# Side-chain swaps in a nanobody against a Neisseria periplasmic protein

The nanobody covers one face of a helix, and a neighbouring stretch of loop and strand, on a periplasmic protein from Neisseria sp. 3986. This surface mixes aliphatic side chains with polar groups and exposed backbone.

Target: MKKTFTALLISAAAASPLAMAKDVNIAENTSGLPAAQVENIARAAMALGAKEPLVIQKSADGVRISGSDSAVCQVKLSQDANPKILNVSCKK

Starting nanobody: QVQLAETGGGLVQPGGARTLSCAASESDFRSIIMGWYRQAPGKPRELVAEIARNGNTNYGDSLKGRFTISRDNAANTVNLQMNNLAPEDTALYYCNALLFKRGDIRDYWGQGTQVTVSS

Here is the predicted structure of the unmutated complex.
Amino acid sequence: MKKTFTALLISAAAASPLAMAKDVNIAENTSGLPAAQVENIARAAMALGAKEPLVIQKSADGVRISGSDSAVCQVKLSQDANPKILNVSCKK
Amino acid sequence: QVQLAETGGGLVQPGGARTLSCAASESDFRSIIMGWYRQAPGKPRELVAEIARNGNTNYGDSLKGRFTISRDNAANTVNLQMNNLAPEDTALYYCNALLFKRGDIRDYWGQGTQVTVSS
Repeated sequence: MKKTFTALLISAAAASPLAMAKDVNIAENTSGLPAAQVENIARAAMALGAKEPLVIQKSADGVRISGSDSAVCQVKLSQDANPKILNVSCKK
Repeated sequence: QVQLAETGGGLVQPGGARTLSCAASESDFRSIIMGWYRQAPGKPRELVAEIARNGNTNYGDSLKGRFTISRDNAANTVNLQMNNLAPEDTALYYCNALLFKRGDIRDYWGQGTQVTVSS
């Protein structure tokens, strides 16, 4: 049901990574999450204070994002076949 | 379904000022980032300003000093104060939000509000 959104994105093929305000530097990503979701999680972590490069790792109940400045964000995921984000929290 | 409502666009004279406002239409969400992008004819969309829920701000490189972003967390709104406007600021201004909603973090865009600086 969401293929129409994908088609609109294809029509804007001139939208390169340079058209965005900034790219997120992710040194490692072992989360297994879709790339768009990883990008949004990384943007959230950086906006909340994590510094590049980021390390994104699978954890027992979700995903952990670590910044170079010891900032850590935890993304808690549901345990079903299509995991949903239950919470995002960050500590310095 | 989240809708972002932009207000404050319109026609303004060079050297003038204008405030853009953006409000999210739903109460059952938590915004992480709210902000503004703009797109002038023939140019790529560019960041104007963004503000995180903890108050951190980020501005486009060429726009600092003239534009100020602020956030009202209770009203879940973001305002862009634009001063000393020039014809180069003529663009469609889009509200953008990164929101935590329904078990996901998603990127939302308004339909845009036109700001036209007449020469």

Numbering runs sequentially along each chain. The binder's CDR1 and CDR2 loops meet the end of the helix around target Ala47 and Leu48, while CDR3 spans from target Asn40 and Arg43 to Ile85. Every structure and outcome here is computed, not measured. Each step modifies the working design, the best one so far.

## Step 1: N54L + D104E

The model rates N54L + D104E less likely to bind. Binder Asn54 had hydrogen-bonded to the backbone of target Leu48, which a leucine side chain cannot do, and Asp104 to target Gln37. The variant has no reliable pose, and neither swap can be singled out.

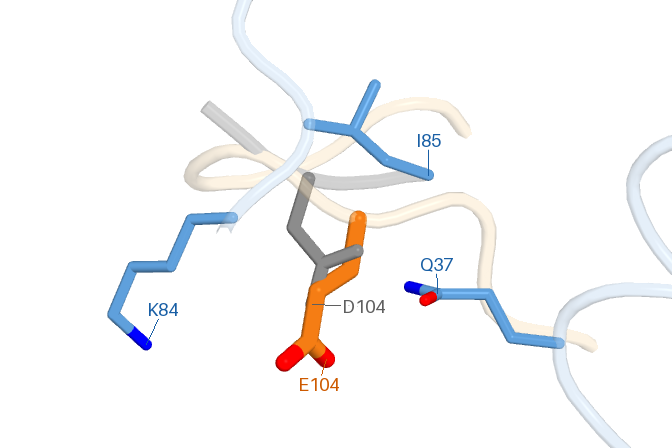
D104E near target Gln37, Lys84 and Ile85, with the old side chain gray, the new one orange and target residues blue. Here and below, any dashes link polar atoms that lie close in one sampled model; a bond that most other predictions lack is treated as absent in the text.

## Step 2: N54M + R102W + G103W

With N54M + R102W + G103W, predicted binding is less likely. Methionine lacks the amide of binder Asn54, and tryptophan may crowd the backbone hydrogen bond between Gly103 and target Ile85. Binder Arg102 had no steady contact, and the new contacts are uncertain.

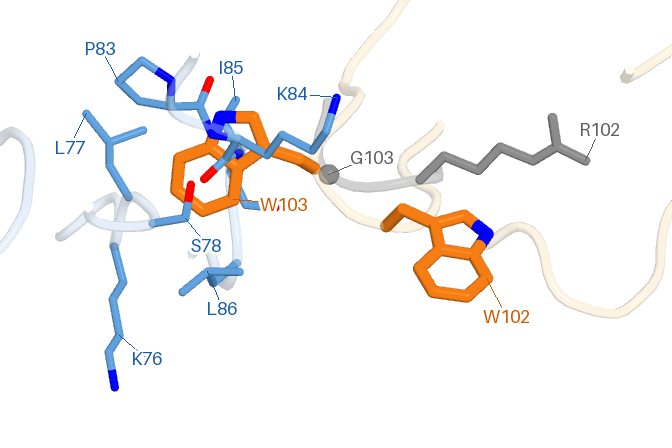
R102W and G103W, overlaid on the earlier pose, near target Lys84, Ile85 and Leu86.

## Step 3: F100L

F100L makes the nanobody far more likely to bind, by the model. The CDR3 phenylalanine lay against target Ile85, Leu86 and Asn87, whereas leucine touches only Ile85. A smaller aliphatic group may fit more comfortably here. The swap is carried forward.

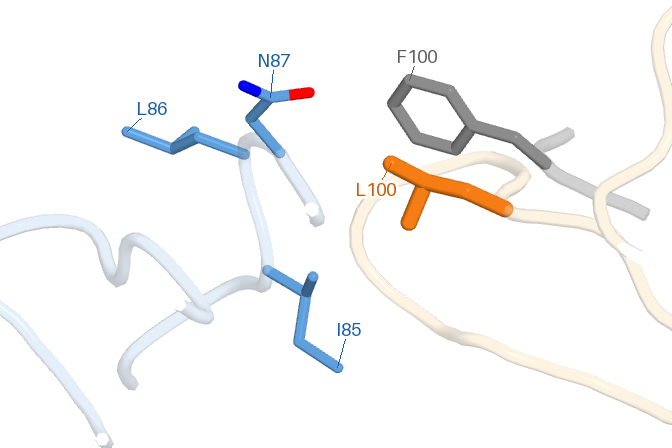
F100L beside target Ile85, Leu86 and Asn87, with the old binder overlaid on the new pose.

## Step 4: N56K + I105L

N56K + I105L lowers the modelled likelihood of binding. Binder position 56 trades a hydrogen bond to the backbone of target Ala47 for contact with Gly49. Position 105 keeps its hold on target Asn40 but moves from Ile85 to Ile41. Neither swap is kept.

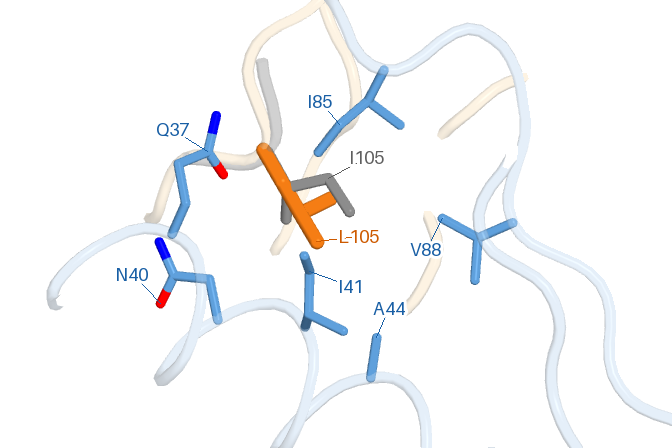
I105L among target Asn40, Ile41 and Ile85.

## Step 5: N56K

N56K alone is also predicted to be less likely to bind. Lysine again rests against target Gly49 without the bond to Ala47, suggesting that asparagine's short amide suits the exposed backbone at this helix end.

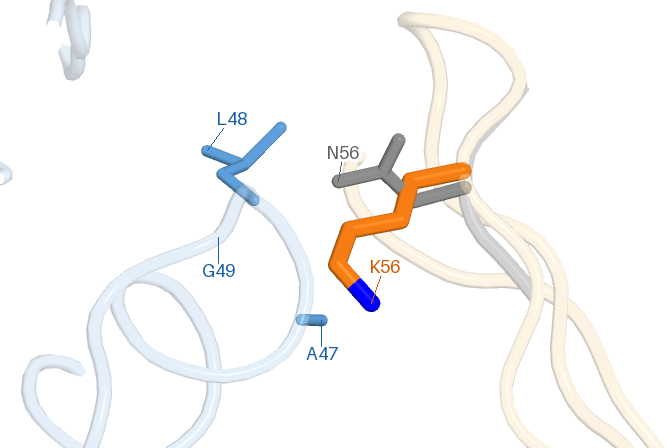
N56K beside target Ala47, Leu48 and Gly49.

## Step 6: R30I + D107Y

By the model, R30I + D107Y is more likely to bind. Binder Asp107 gives up a salt bridge with target Arg43, and tyrosine lies against both Arg43 and Asn40. The pose shifts, parting binder Ile32, Arg53 and Ile105 from target Leu48, Val88 and Asn40 respectively, although Ile105 keeps its backbone bond. Position 30 makes no steady contact either way, so the tyrosine is a plausible but unproven cause. Both swaps join the working design.

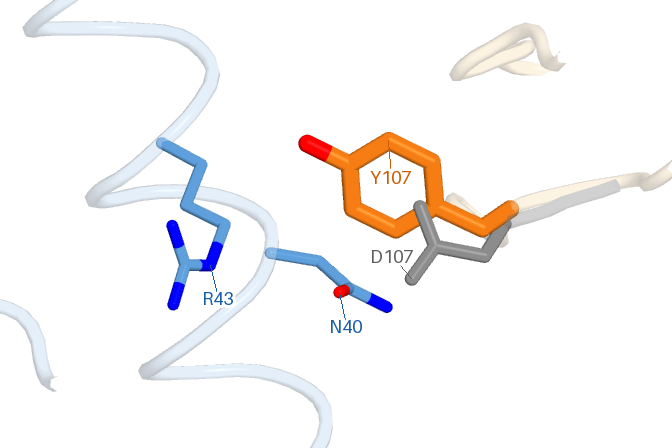
D107Y beside target Asn40 and Arg43.

## Step 7: I33Y + G103R + Y107F

Computed binding becomes far less likely with I33Y + G103R + Y107F. The swaps enlarge the binder residues facing target Ala47 and Ile85 and strip the hydroxyl from the ring on Asn40 and Arg43. No dependable pose emerges to show which matters.

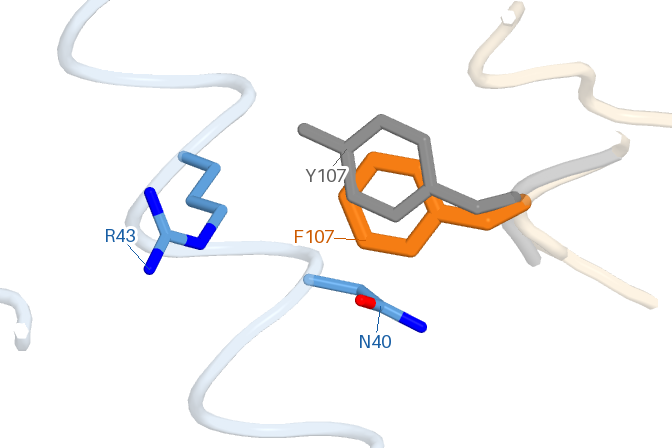
Y107F, overlaid on the earlier pose, near target Asn40 and Arg43.

## Step 8: N56K

On the current working design, N56K is far less likely to bind in the prediction. The hydrogen bond to target Ala47 again gives way to contact with Gly49, strengthening the case that this bond matters.

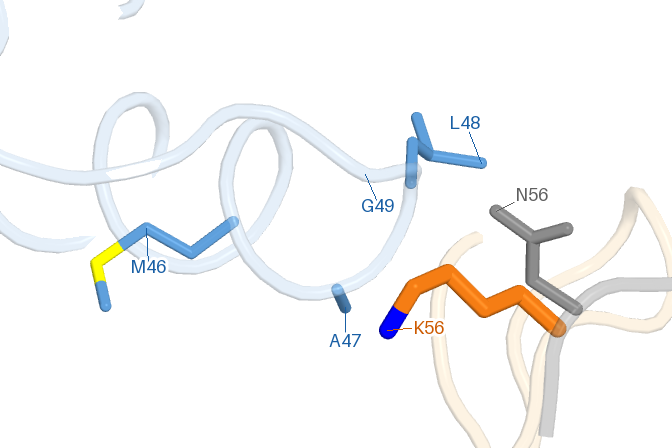
N56K near target Met46, Ala47, Leu48 and Gly49.

## Step 9: L100W

The model finds L100W far less likely to bind. Leucine, by now touching target Ile85 and Asn87, yields to a tryptophan on Val88. The pose shifts, and despite new packing on target Leu48 and Arg43, binder Asn54 loses its hydrogen bond. The large ring may lever CDR2 out of place.

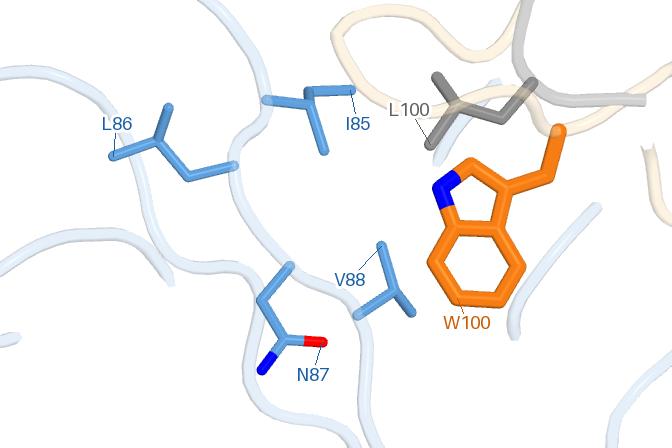
L100W beside target Ile85, Asn87 and Val88.

## Step 10: Y107H

Y107H sharply reduces the predicted likelihood of binding. Tyrosine covered target Asn40 and Arg43, while histidine only grazes Asn40. Binder Ile105 gains packing on that asparagine, apparently too little to compensate.

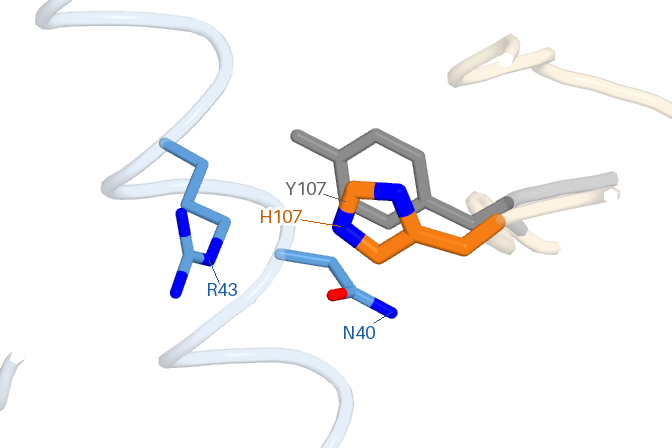
Y107H beside target Asn40 and Arg43.

## Step 11: N96S + D104L + I105L

With N96S + D104L + I105L, the design is more likely to bind, by the model. Binder Leu105 leaves target Ile85 to settle against Asn40 and Ile41, and its backbone now bonds to Gln37 as well as Asn40. Binder Leu104 brushes target Gln37, and position 96 still has no steady contact. A closer fit to the helix may explain the gain, but no swap is isolated. All three are carried forward.

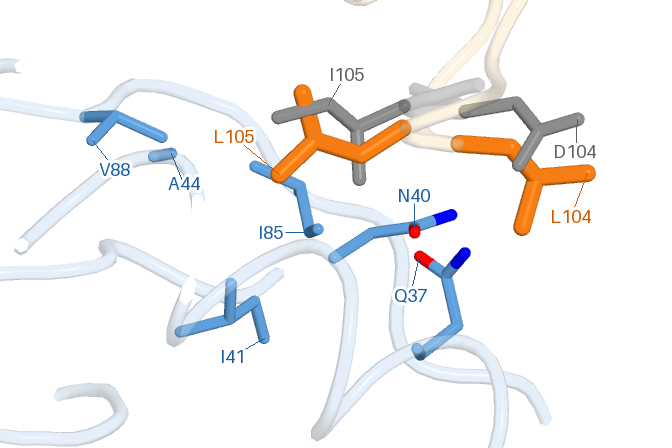
D104L and I105L near target Gln37, Asn40, Ile41 and Ile85.

## Step 12: L100Y + Y107F

L100Y + Y107F is computed to be far less likely to bind. Binder Leu100 had rested on target Ile85, and Tyr107 on target Met20, Asn40 and Arg43. The variant cannot be placed reliably. An aromatic ring may again be too bulky at 100, though the missing hydroxyl at 107 could also count.

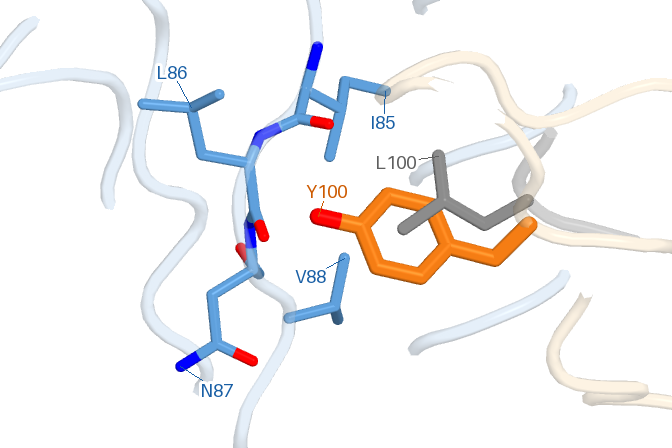
L100Y near target Ile85, Leu86, Asn87 and Val88.

## Step 13: R53Y + N54Q + Y107R

R53Y + N54Q + Y107R leaves modelled binding far less likely. Binder Arg53 only skimmed target Leu48, but Asn54 bonded to its backbone, and glutamine may be too long for that. Arginine at 107 could repel target Arg43. Without a trustworthy pose, both ideas remain guesses.

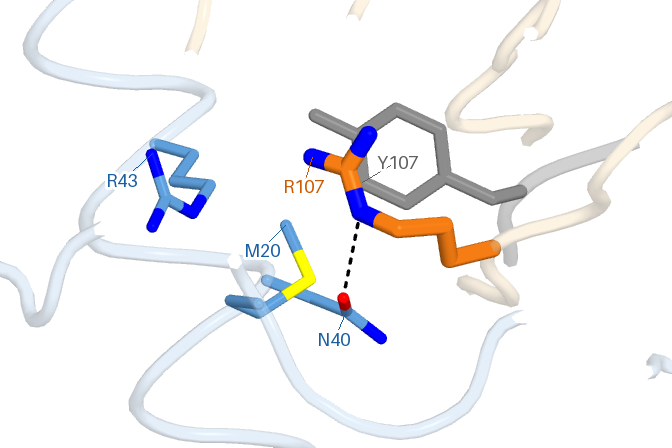
Y107R near target Met20, Asn40 and Arg43.

## Step 14: L100D + R102K

The predicted chance of binding falls steeply with L100D + R102K. Aspartate hardly reaches target Ile85, a poor partner for a charge, and binder Gly103 switches its backbone bond from Ile85 to target Gln37. Position 102 grazes target Lys84 either way, so aspartate is the likelier cause.

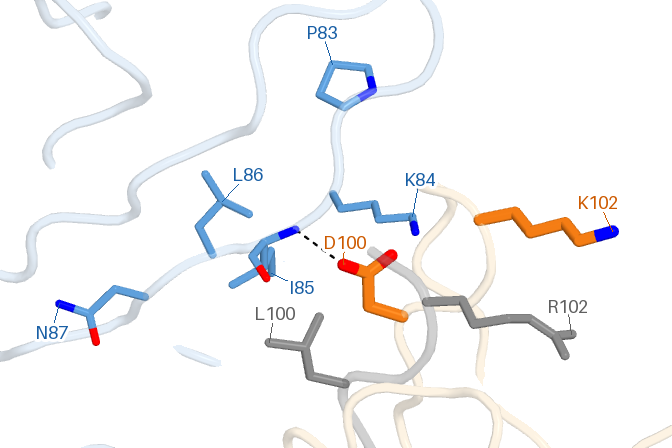
L100D and R102K near target Lys84, Ile85 and Asn87.

## Step 15: I32V + G103T + Y107N

I32V + G103T + Y107N is far less likely to bind, according to the model. Binder Val32 adds contact with target Leu48, and Thr103 adds target Lys84 while keeping its backbone bond. Binder Asn107 hydrogen-bonds to target Arg43 but lacks tyrosine's broad packing, a loss that may outweigh the gains.

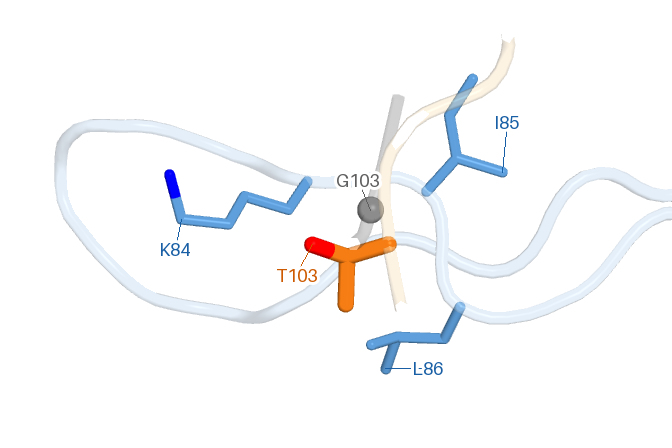
G103T beside target Lys84, Ile85 and Leu86.

## Step 16: N56R + Y107V

N56R + Y107V makes binding less likely in the model. Binder Arg56 leans on target Leu48 and Gly49 without the Ala47 bond, and Val107 scarcely reaches target Asn40 and Arg43. Either loss could be responsible.

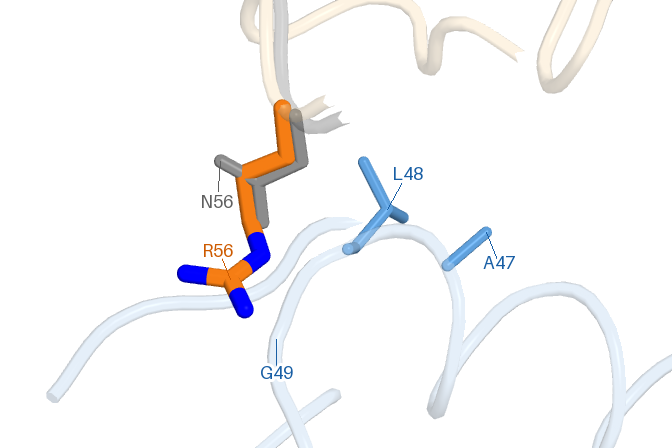
N56R beside target Ala47, Leu48 and Gly49.

## Step 17: L98T

After L98T, the nanobody is predicted to be far less likely to bind. This CDR3 leucine sat against target Asn40 and Ala44. Threonine, shorter and more polar, probably cannot fill that space, although no clear pose confirms it.

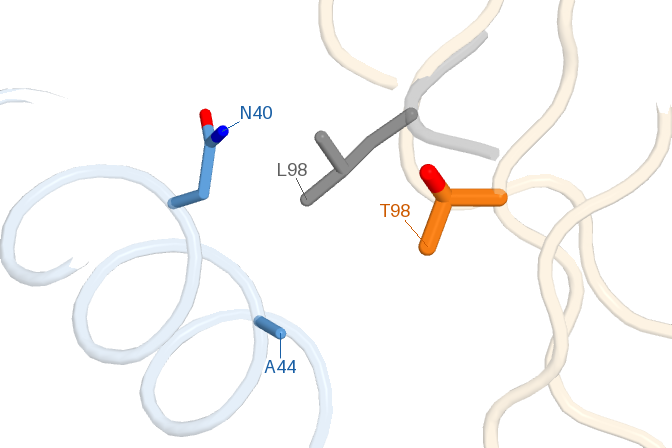
L98T near target Asn40 and Ala44.

## The resulting design

The best design comes from step 11 and carries R30I + N96S + F100L + D104L + I105L + D107Y. By the model, it is far more likely to bind than the start, with a confidently predicted interface.

Final nanobody: QVQLAETGGGLVQPGGARTLSCAASESDFISIIMGWYRQAPGKPRELVAEIARNGNTNYGDSLKGRFTISRDNAANTVNLQMNNLAPEDTALYYCSALLLKRGLLRYYWGQGTQVTVSS

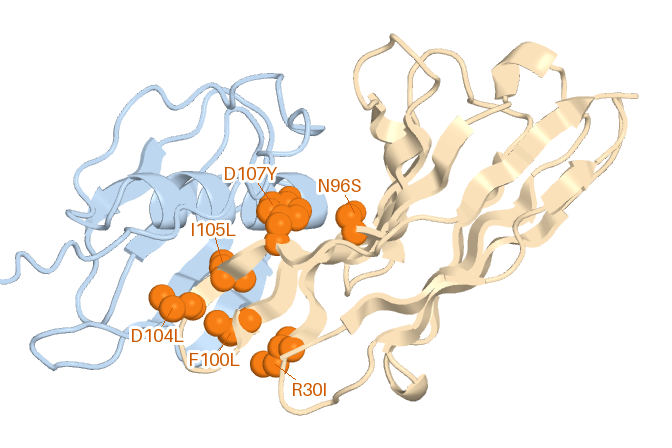
The final complex, with the target pale blue, the binder pale orange and the changed side chains as orange spheres.

## What this target wants

The predictions favor leucines in CDR3: at 98 against target Asn40 and Ala44, at 100 against Ile85 and, less certainly, at 105 against Asn40 and Ile41. At 107 they favor tyrosine, spread across target Met20, Asn40 and Arg43.

They also favor keeping the hydrogen bonds from binder Asn54, Asn56 and Gly103 to the backbone of target Leu48, Ala47 and Ile85 respectively, though only Asn56 is tested alone. The changes to avoid, by these predictions, are aromatic or acidic residues at binder position 100, long cationic ones at 56, threonine at 98, and smaller side chains at 107.